Holding on to a helical surface that mixes greasy and polar side chains is a problem of matching: a binder has to cover the hydrocarbon while leaving the nearby amides, hydroxyls and charges with partners of their own. That was the problem posed by this site on a STAS/SEC14 domain-containing protein from Comamonadaceae, and the binder was a nanobody. Every structure and binding effect described here is a model's plausible guess, and none was measured.

Target sequence: MFSVGISRASHLLLICTGAPRFNDFMALVDLAAALSRREGWTRILVDCVSVPATFDPDELVSIGQYAGATLGGTRVAIVVPDEKRYDATRSAANSAGGRLRYFTNHLDAAHWLM

Starting nanobody: EVQLQASGGGLVQPGGSLRLSCAASGITFSFYMMSWYRQAPGKQREVVATILRDGRTNYQDSVEGRFTISRDMAKNTVYLQMNSLKPEDTAVYFCNAQDVGSSGKNYWGQGTQVTVSS

A model of the two together, with the target as the first chain:
């Protein structure tokens, strides 16, 4: 089961819990893009500390490419337990025109969004 | 079976124009995100232009205003009109189709060389 909490402060905060399927994460990207368009968010923090690493490498590249293409110049900070697992995702996102960075703690992510 | 055939590359002088074509088979464009990428020698492949499922377009900063991505749904073809070409636009250009409605799977065309000689 995969759940997303939404909080609105100086940036948009998406708090993810549970084990996503591939399409759950693609839907998360669509949600972030829709909120960015409708509400004008240019800075998004996605907290995935509690999300297990269950995707294979091809899926990670696909998620990254879609995120980069759909979110574009919006700054997206993603908090995960181990950022090195997402090097291919980050690379694909940035090659597709995105501005995504991975962090291992919330404070560093929030500072980068300032 | 999804197949992408890119064509239209060539040698052109600075300030010139080229139109790239990417003919697709085995897909319906309304379910796919279509992009043009380019790769110069010694550099990583980078997006140039994207057309989303709903028709919205995005461009790399260095080509915005000079390049236009478009699609012809009847011919199942994506185009990249490249105007005011510069030597730094020299690269192999690739079209990409991503199935964003289901699997997320990527399909890549063969590259077509664009050379802008100074």
């Amino acid at each position: 089961m995969f759940s997303v909490g939404i909080s609105r402060a100086s940036h948009l905060l998406l708090i993810c819990t549970g084990a996503p399927r591939f399409n759950d994460f693609m839907a998360l990207v669509d949600l972030a893009a829709a909120l960015s368009r409708r509400e004008g968010w240019t800075r998004i923090l996605v907290d995935c500390v509690s999300v297990p690493a269950t995707f294979d490498p091809d899926e990670l590249v696909s998620i990254g490419q879609y995120a980069g293409a759909t979110l574009g110049g919006t700054r997206v900070a993603i908090v995960v337990p181990d950022e090195k697992r997402y090097d291919a995702t980050r690379s694909a996102a940035n090659s597709a025109g995105g501005r995504l960075r991975y962090f291992t703690n919330h404070l560093d992510a929030a500072h980068w969004l300032m | 079976e999804v197949q992408l055939q890119a064509s239209g590359g060539g040698l052109v002088q600075p300030g010139g124009s080229l139109r790239l074509s990417c003919a697709a088979s085995g897909i319906t464009f309304s379910f796919y995100m279509m992009s043009w990428y380019r790769q110069a020698p010694g550099k990583q492949r980078e997006v140039v232009a994207t057309i989303l499922r709903d028709g919205r377009t995005n461009y790399q900063d260095s080509v915005e205003g000079r390049f236009t991505i478009s699609r012809d749904m009847a011919k199942n073809t994506v185009y990249l009109q490249m105007n005011s070409l510069k030597p730094e636009d020299t690269a192999v250009y690739f079209c990409n189709a991503q199935d964003v409605g289901s699997s997320g799977k990527n399909y890549w065309g063969q590259g077509t060389q664009v050379t802008v000689s100074s």

Residues are numbered sequentially along each chain, without an antibody numbering scheme. In the starting model, the nanobody's CDR1 residue M33 lay against the target's Y66 and A69, CDR3 made hydrogen bonds to the target's S62 and Q65, and the framework met the target's S95 and A96. Each design was made from the incumbent, the best sequence up to that point, and compared with it.

The first design combined M33W in CDR1 with S102R in CDR3, and predicted affinity fell sharply. The model could no longer place the nanobody with confidence. M33 had rested on the target's Y66 and A69, while S102 had only grazed the target's F22 and N23. Both replacements added bulk, so crowding is a reasonable suspicion, but neither can be blamed individually.

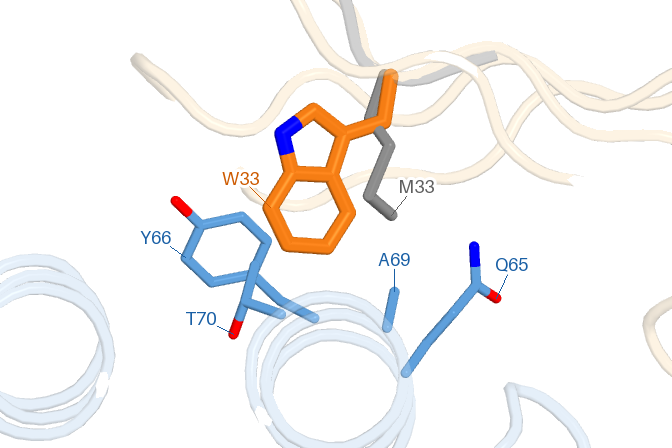
M33W laid onto the earlier design's pose near the target's Q65, Y66, A69 and T70, with the old side chain in gray, the new one in orange and target residues in blue. In every panel, a dashed line is a polar contact in that particular model; a bond that most other predictions lack is treated as absent in the text.

N96D, in CDR3, was computed to be unfavorable. Aspartate kept the hydrogen bond that asparagine had made to the target's Q65, but the nanobody's Q98 lost its bond to that residue, and framework R45 lost its backbone bond to the target's S95. Although the two side chains are nearly the same shape, aspartate brings a charge and cannot donate a hydrogen bond, which may have unsettled this polar cluster.

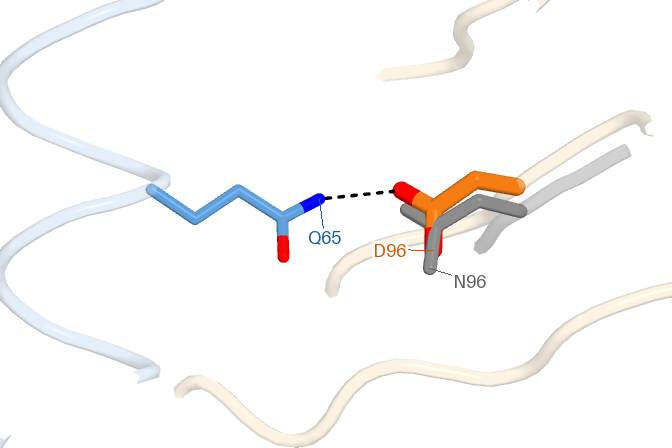
N96D beside the target's Q65.

The replacement S102G in CDR3 was expected to enhance affinity. Like the serine before it, the glycine only brushed the target's F22 and N23, so the contacts do not explain the gain. Glycine allows backbone angles that other residues find costly, and it may have eased the loop's shape. S102G was carried forward.

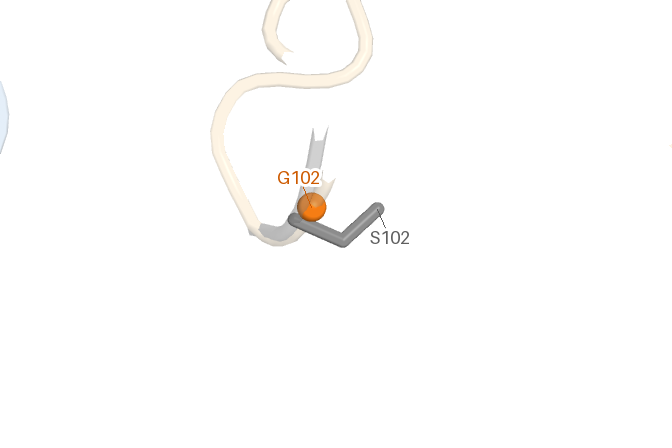
S102G, with no target residue close enough to be drawn.

Next door, G101D came out behind in the prediction. Neither residue made lasting contact with the target. Elsewhere, R53 in CDR2 gained a hydrogen bond to the target's Y66, while the nanobody's Q98 lost its bond to the target's Q65. The effect appeared to be indirect, perhaps a shift in CDR3, and the incumbent stayed.

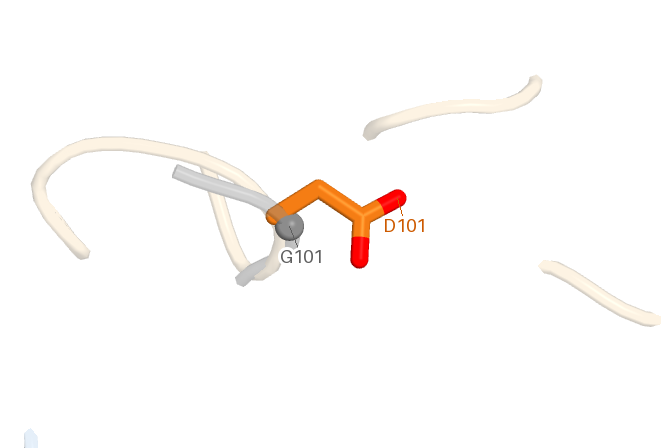
G101D, with no target residue near enough to be shown.

T50Q in CDR2 together with S103L in CDR3 was predicted to be severely damaging. The original side chains had made only glancing contact, T50 with the target's A69 and S103 with the target's F22, and the new design had no reliable docked arrangement. A light contact need not mean there is room for something larger, though the pair left it unclear which position objected.

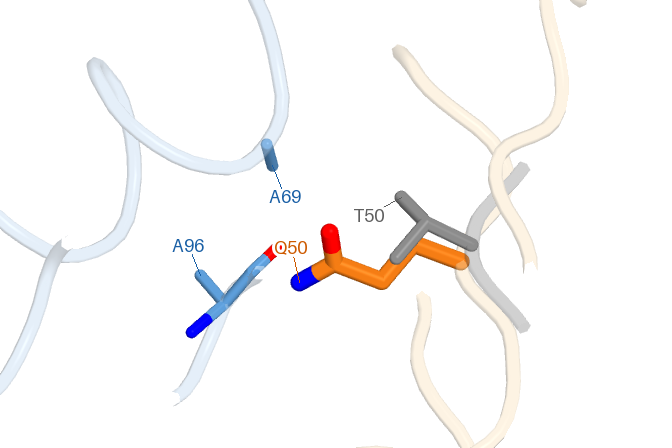
T50Q with the target's A69 and A96.

With M33I alone, predicted affinity dropped steeply. The methionine's contact with the target's Y66 and A69 gave way to a complex that could not be modelled confidently. Both side chains are hydrophobic and similar in volume, so shape was the likelier issue: methionine is long and flexible, whereas isoleucine branches right beside the backbone.

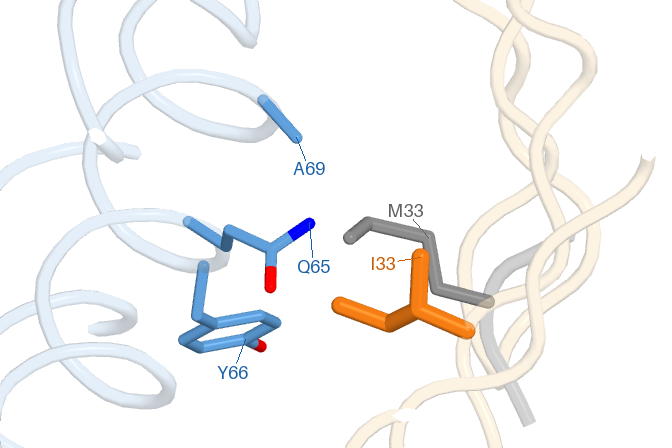
M33I near the target's Q65, Y66 and A69.

Another design paired Q98L with G101D, both in CDR3, and came out ahead in the prediction. Q98 had hydrogen-bonded to the target's Q65 and to the backbone of its S62. Leucine gave up those bonds and nestled against the target's S62, Q65 and Y66. D101 lightly touched the target's N23, and the nanobody's R53 again gained a bond to the target's Y66.

Since G101D alone had been computed to be unfavorable, leucine was the likely source of the gain, either by itself or in concert with the aspartate. Even polar residues have carbon surfaces that a leucine can cover. Both replacements entered the incumbent.

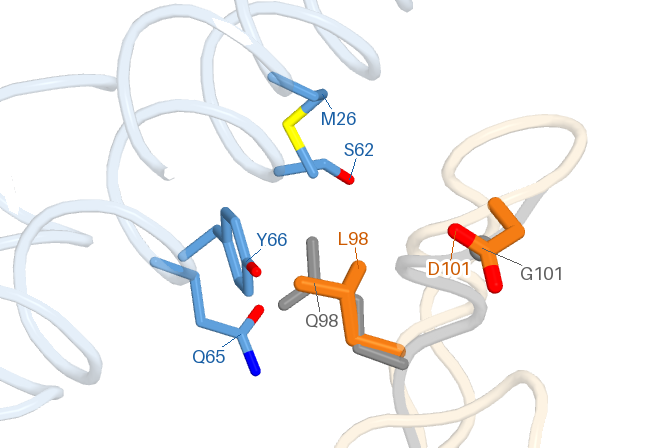
Q98L and G101D, with the target's M26, S62, Q65 and Y66.

The combination of T28S and F31G in CDR1 with L52Q in CDR2 was predicted to be advantageous. Positions 28 and 31 had no persistent target contact before or after. At position 52, leucine had leaned on the target's T70, and glutamine hydrogen-bonded to it, while the nanobody's N58 lost a bond to the backbone of the target's A69. An amide is a natural partner for a threonine, but the credit could not be divided among the three replacements, and all were kept.

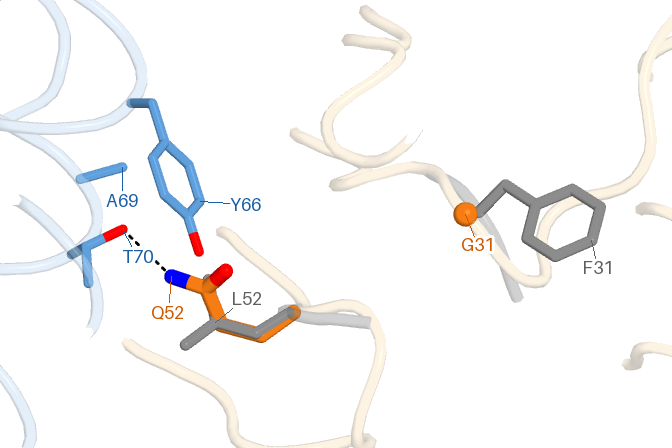
L52Q and F31G, with the target's Y66, A69 and T70.

L98Q, which restored the original CDR3 residue, was expected to reduce affinity. Glutamine recovered its hydrogen bonds to the target's Q65 and S62 backbone, at the cost of leucine's snug fit against S62, Q65 and Y66. The incumbent's backbone bond from G102 to the target's N23 also disappeared. This design isolated position 98 and supported a preference for leucine. Hydrogen bonds at an interface must repay the cost of shedding water, and here nonpolar contact seemed to be worth more.

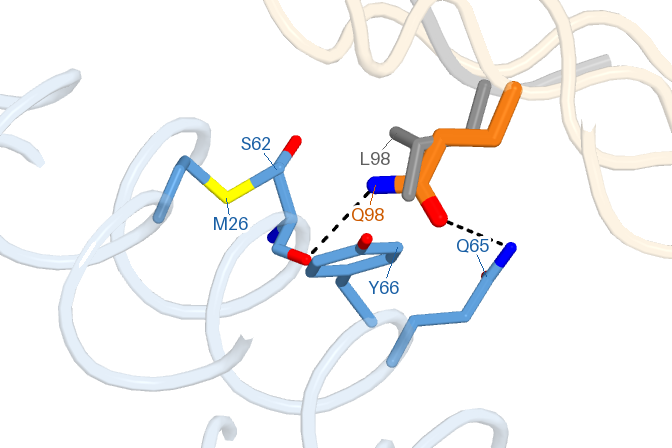
L98Q among the target's M26, S62, Q65 and Y66.

V100M in CDR3 was computed to be strongly unfavorable. Methionine contacted the same target residues as valine, M26 and Y66, but the surroundings suffered. The nanobody's R53 lost both its bond to the target's Y66 and the salt bridge it made in the incumbent with the target's D30, and G102 lost its bond to the target's N23. The longer side chain may have pushed the neighboring loops out of register.

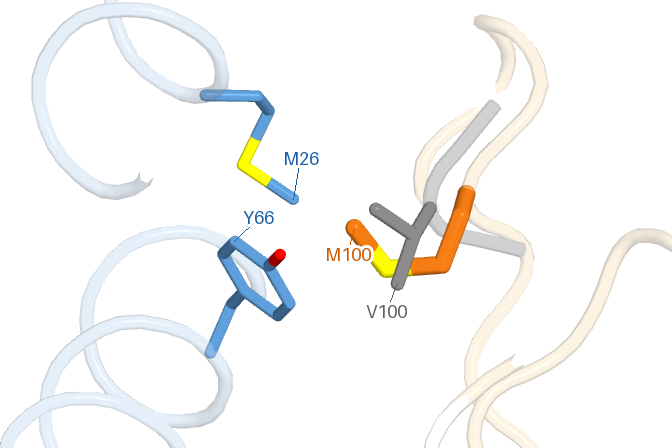
V100M against the target's M26 and Y66.

When Q52I in CDR2 was combined with L98F in CDR3, the design fell far behind in the prediction. No dependable pose remained to show what became of Q52's bond to the target's T70, or of L98's fit against the target's S62, Q65 and Y66. Isoleucine has no side-chain group for hydrogen bonding, and phenylalanine is larger and flatter than leucine, so either could have contributed.

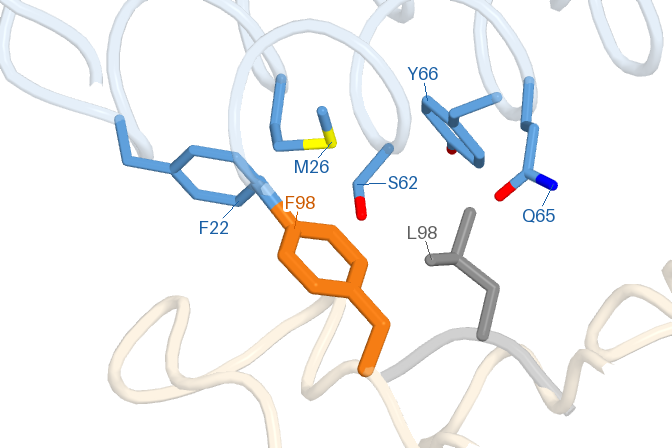
L98F with the target's F22, M26, S62, Q65 and Y66.

Q52I by itself was predicted to be damaging, though less so than the pair. Isoleucine hardly reached the target's T70, and the hydrogen bond was gone. The nanobody's R56 gained contact with the target's R37 and its N58 bonded to the backbone of the target's A69, but G102 let go of the target's N23. The result suggested that glutamine's polar tip was useful, and that L98F had added harm of its own in the preceding design.

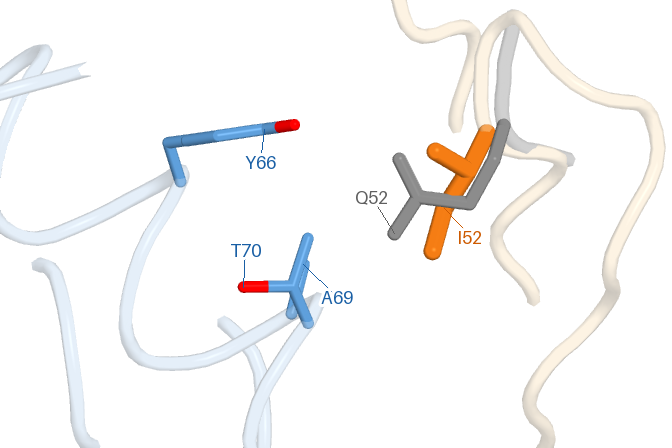
Q52I near the target's Y66, A69 and T70.

Reversing a CDR2 charge with R56D was predicted to be tolerated, leaving affinity about the same. R56 had sat near the target's R37, positive beside positive, so an acid might have seemed an obvious improvement. Yet aspartate found no stable partner on the target. The repulsion may have been weak, or the shorter side chain unable to reach, and the incumbent kept its arginine.

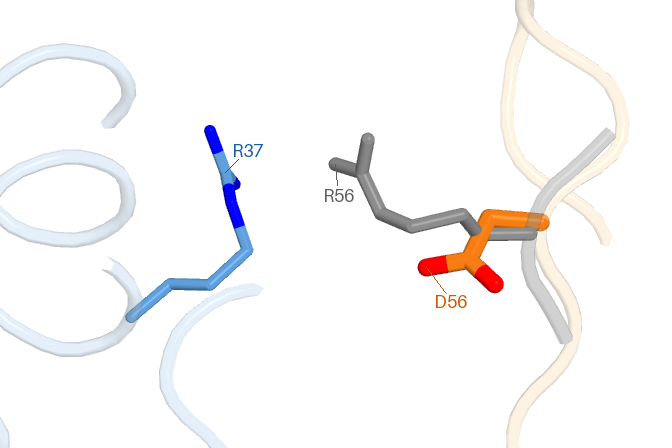
R56D and the target's R37.

Predicted affinity fell with V100S, S103R and N106V, all in CDR3. Serine at 100 kept contact with the target's Y66 but lost M26, and arginine at 103 merely skimmed the target's F22, as serine had. Valine at 106 exchanged a hydrogen bond to the target's Q65 for faint contact with S62 and Q65. The nanobody's R53 also lost its links to the target's D30 and Y66, and G102 its link to N23. Those links had vanished with V100M too, hinting that valine's size mattered, although this design could not isolate it.

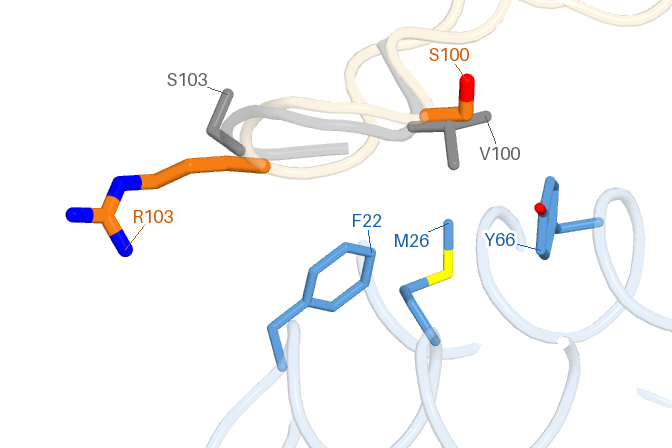
V100S and S103R, with the target's F22, M26 and Y66.

M33I was then tried on the updated incumbent, where it was expected to reduce affinity. This time a pose survived, in which isoleucine touched the target's Y66 but no longer covered A69. The nanobody's Q52 gained a bond to the backbone of that alanine, while G102 lost its bond to the target's N23. The penalty was milder than before but in the same direction, consistent with methionine's reach being useful.

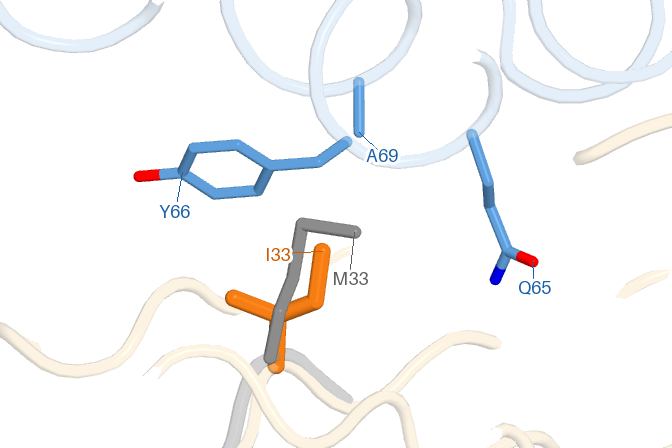
M33I alongside the target's Q65, Y66 and A69.

R53Y in CDR2 with G104N in CDR3 was computed to be highly unfavorable. Tyrosine made no regular target contact, forfeiting arginine's salt bridge to the target's D30 and hydrogen bond to its Y66. Where G104 had bonded to the target's S62 through its backbone, asparagine also bonded to S62 and added contact with the target's F22 and E59. Framework Y37 slipped off the target's S95. Losing the charge pair is a plausible cause, but the asparagine could have shared responsibility.

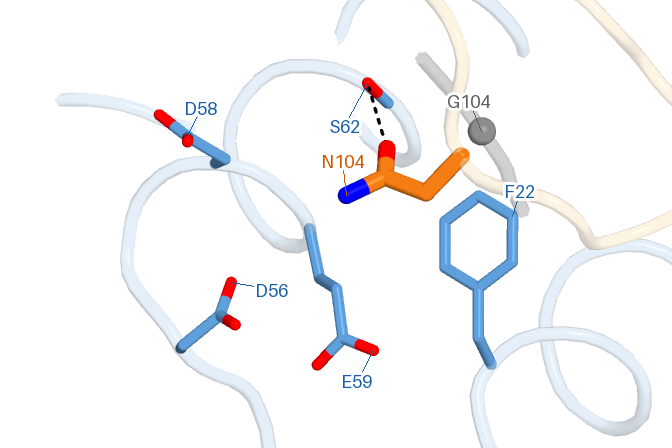
G104N with the target's F22, D56, D58, E59 and S62.

Trimming side chains in CDR1 and CDR2, with M33S and R53A, brought a large fall in predicted affinity. Neither small residue kept hold of the target, so methionine's contact with Y66 and A69 and arginine's bonds to D30 and Y66 were lost together. The nanobody's N58 gained a bond to the target's A69 backbone, and G102 lost its bond to the target's N23. Both long side chains had reached the same target tyrosine, and removing them probably left it poorly covered.

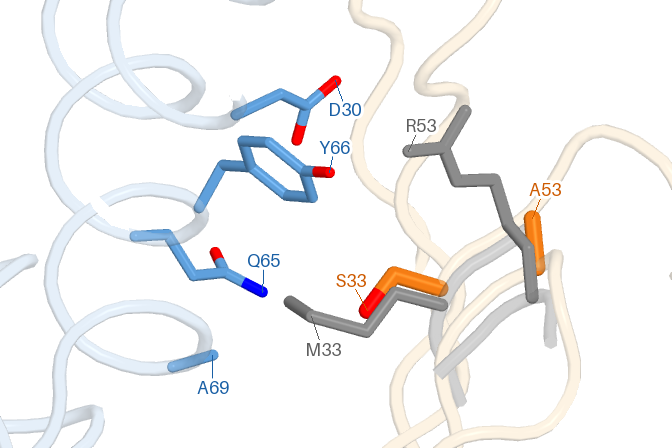
M33S and R53A, with the target's D30, Q65, Y66 and A69.

A design carrying T50R and R56Q in CDR2 and L98S in CDR3 came out far behind in the prediction, and its binding geometry was uncertain. It put a long, charged residue where T50 had just reached the target's A69, removed the charge near the target's R37, and shrank the leucine that had covered the target's S62, Q65 and Y66. Given the indifference to R56D, positions 50 and 98 were the likelier culprits, though this remained an inference.

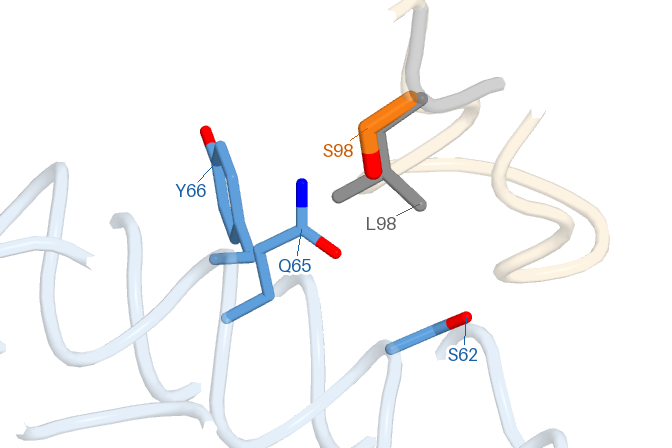
L98S laid onto the earlier design's pose beside the target's S62, Q65 and Y66.

M33H, N58S and G102N, one in each CDR, were together expected to reduce affinity greatly. Histidine made only slight contact with the target's Y66 and A69, and serine lost N58's faint touch on A69. Asparagine at 102 grazed the target's F22 and N23 without glycine's backbone bond to N23, and framework Y37 lost contact with the target's A96. The outcome fitted the earlier preferences for methionine at 33 and glycine at 102, without separating their effects.

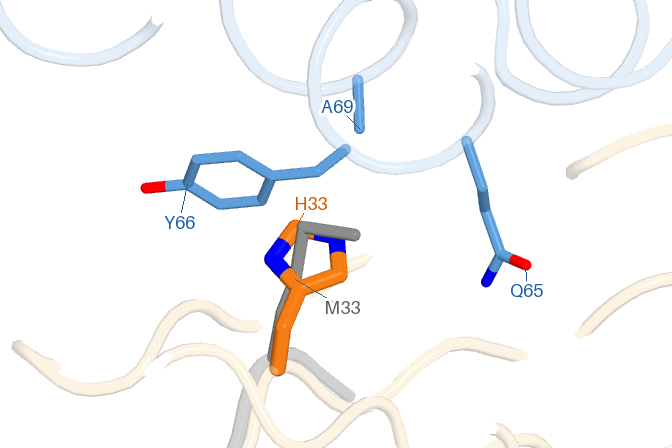
M33H near the target's Q65, Y66 and A69.

The best design overall was the incumbent carrying T28S, F31G, L52Q, Q98L, G101D and S102G. It came out far ahead of the starting nanobody in the prediction, with a confidently modelled interface.

Its sequence: EVQLQASGGGLVQPGGSLRLSCAASGISFSGYMMSWYRQAPGKQREVVATIQRDGRTNYQDSVEGRFTISRDMAKNTVYLQMNSLKPEDTAVYFCNALDVDGSGKNYWGQGTQVTVSS

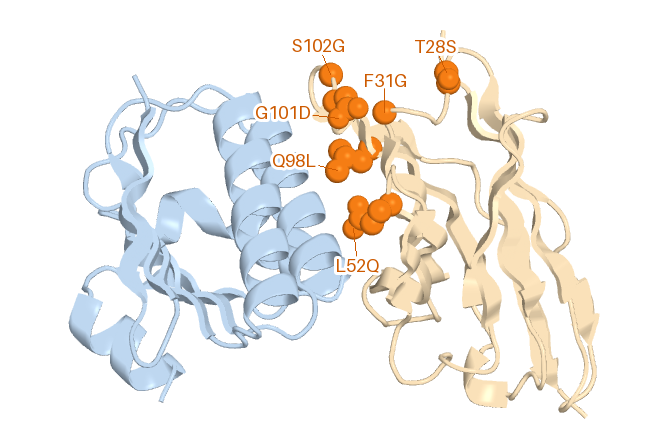
The whole final complex, with the target in pale blue, the nanobody in pale orange and the side chains that differ from the start as orange spheres.

The predictions favor a binder that surrounds the target's Y66 with nonpolar side chains of well-matched shape. On this nanobody, that means a flexible methionine at 33 reaching across to the target's A69, a leucine at 98 against the target's S62 and Q65, and a compact valine at 100 contacting the target's M26.

Around that core, they favor polar partners: glutamine at 52 for the target's T70, neutral asparagine at 96 for its Q65, and glycine at 102, whose backbone bonds to its N23. Arginine at 53, pairing with the target's D30 and Y66, also looks worth keeping, although it was never replaced alone. The best model further retains bonds from the nanobody's G104 and N106 to the target's S62 and Q65, respectively, and uses framework Y37, R45 and V47 to hold the target's S95 and A96 patch.

The choices to avoid, by these predictions, are isoleucine at 33 or 52, a negative charge at 96, glutamine at 98 and the longer methionine at 100. Larger residues at 50 and 103 are suspect, but were seen only in combinations, and reversing the charge at 56 offered no computed benefit. Above all, the predictions favor side chains that fit their own spot while leaving the neighboring bonds intact.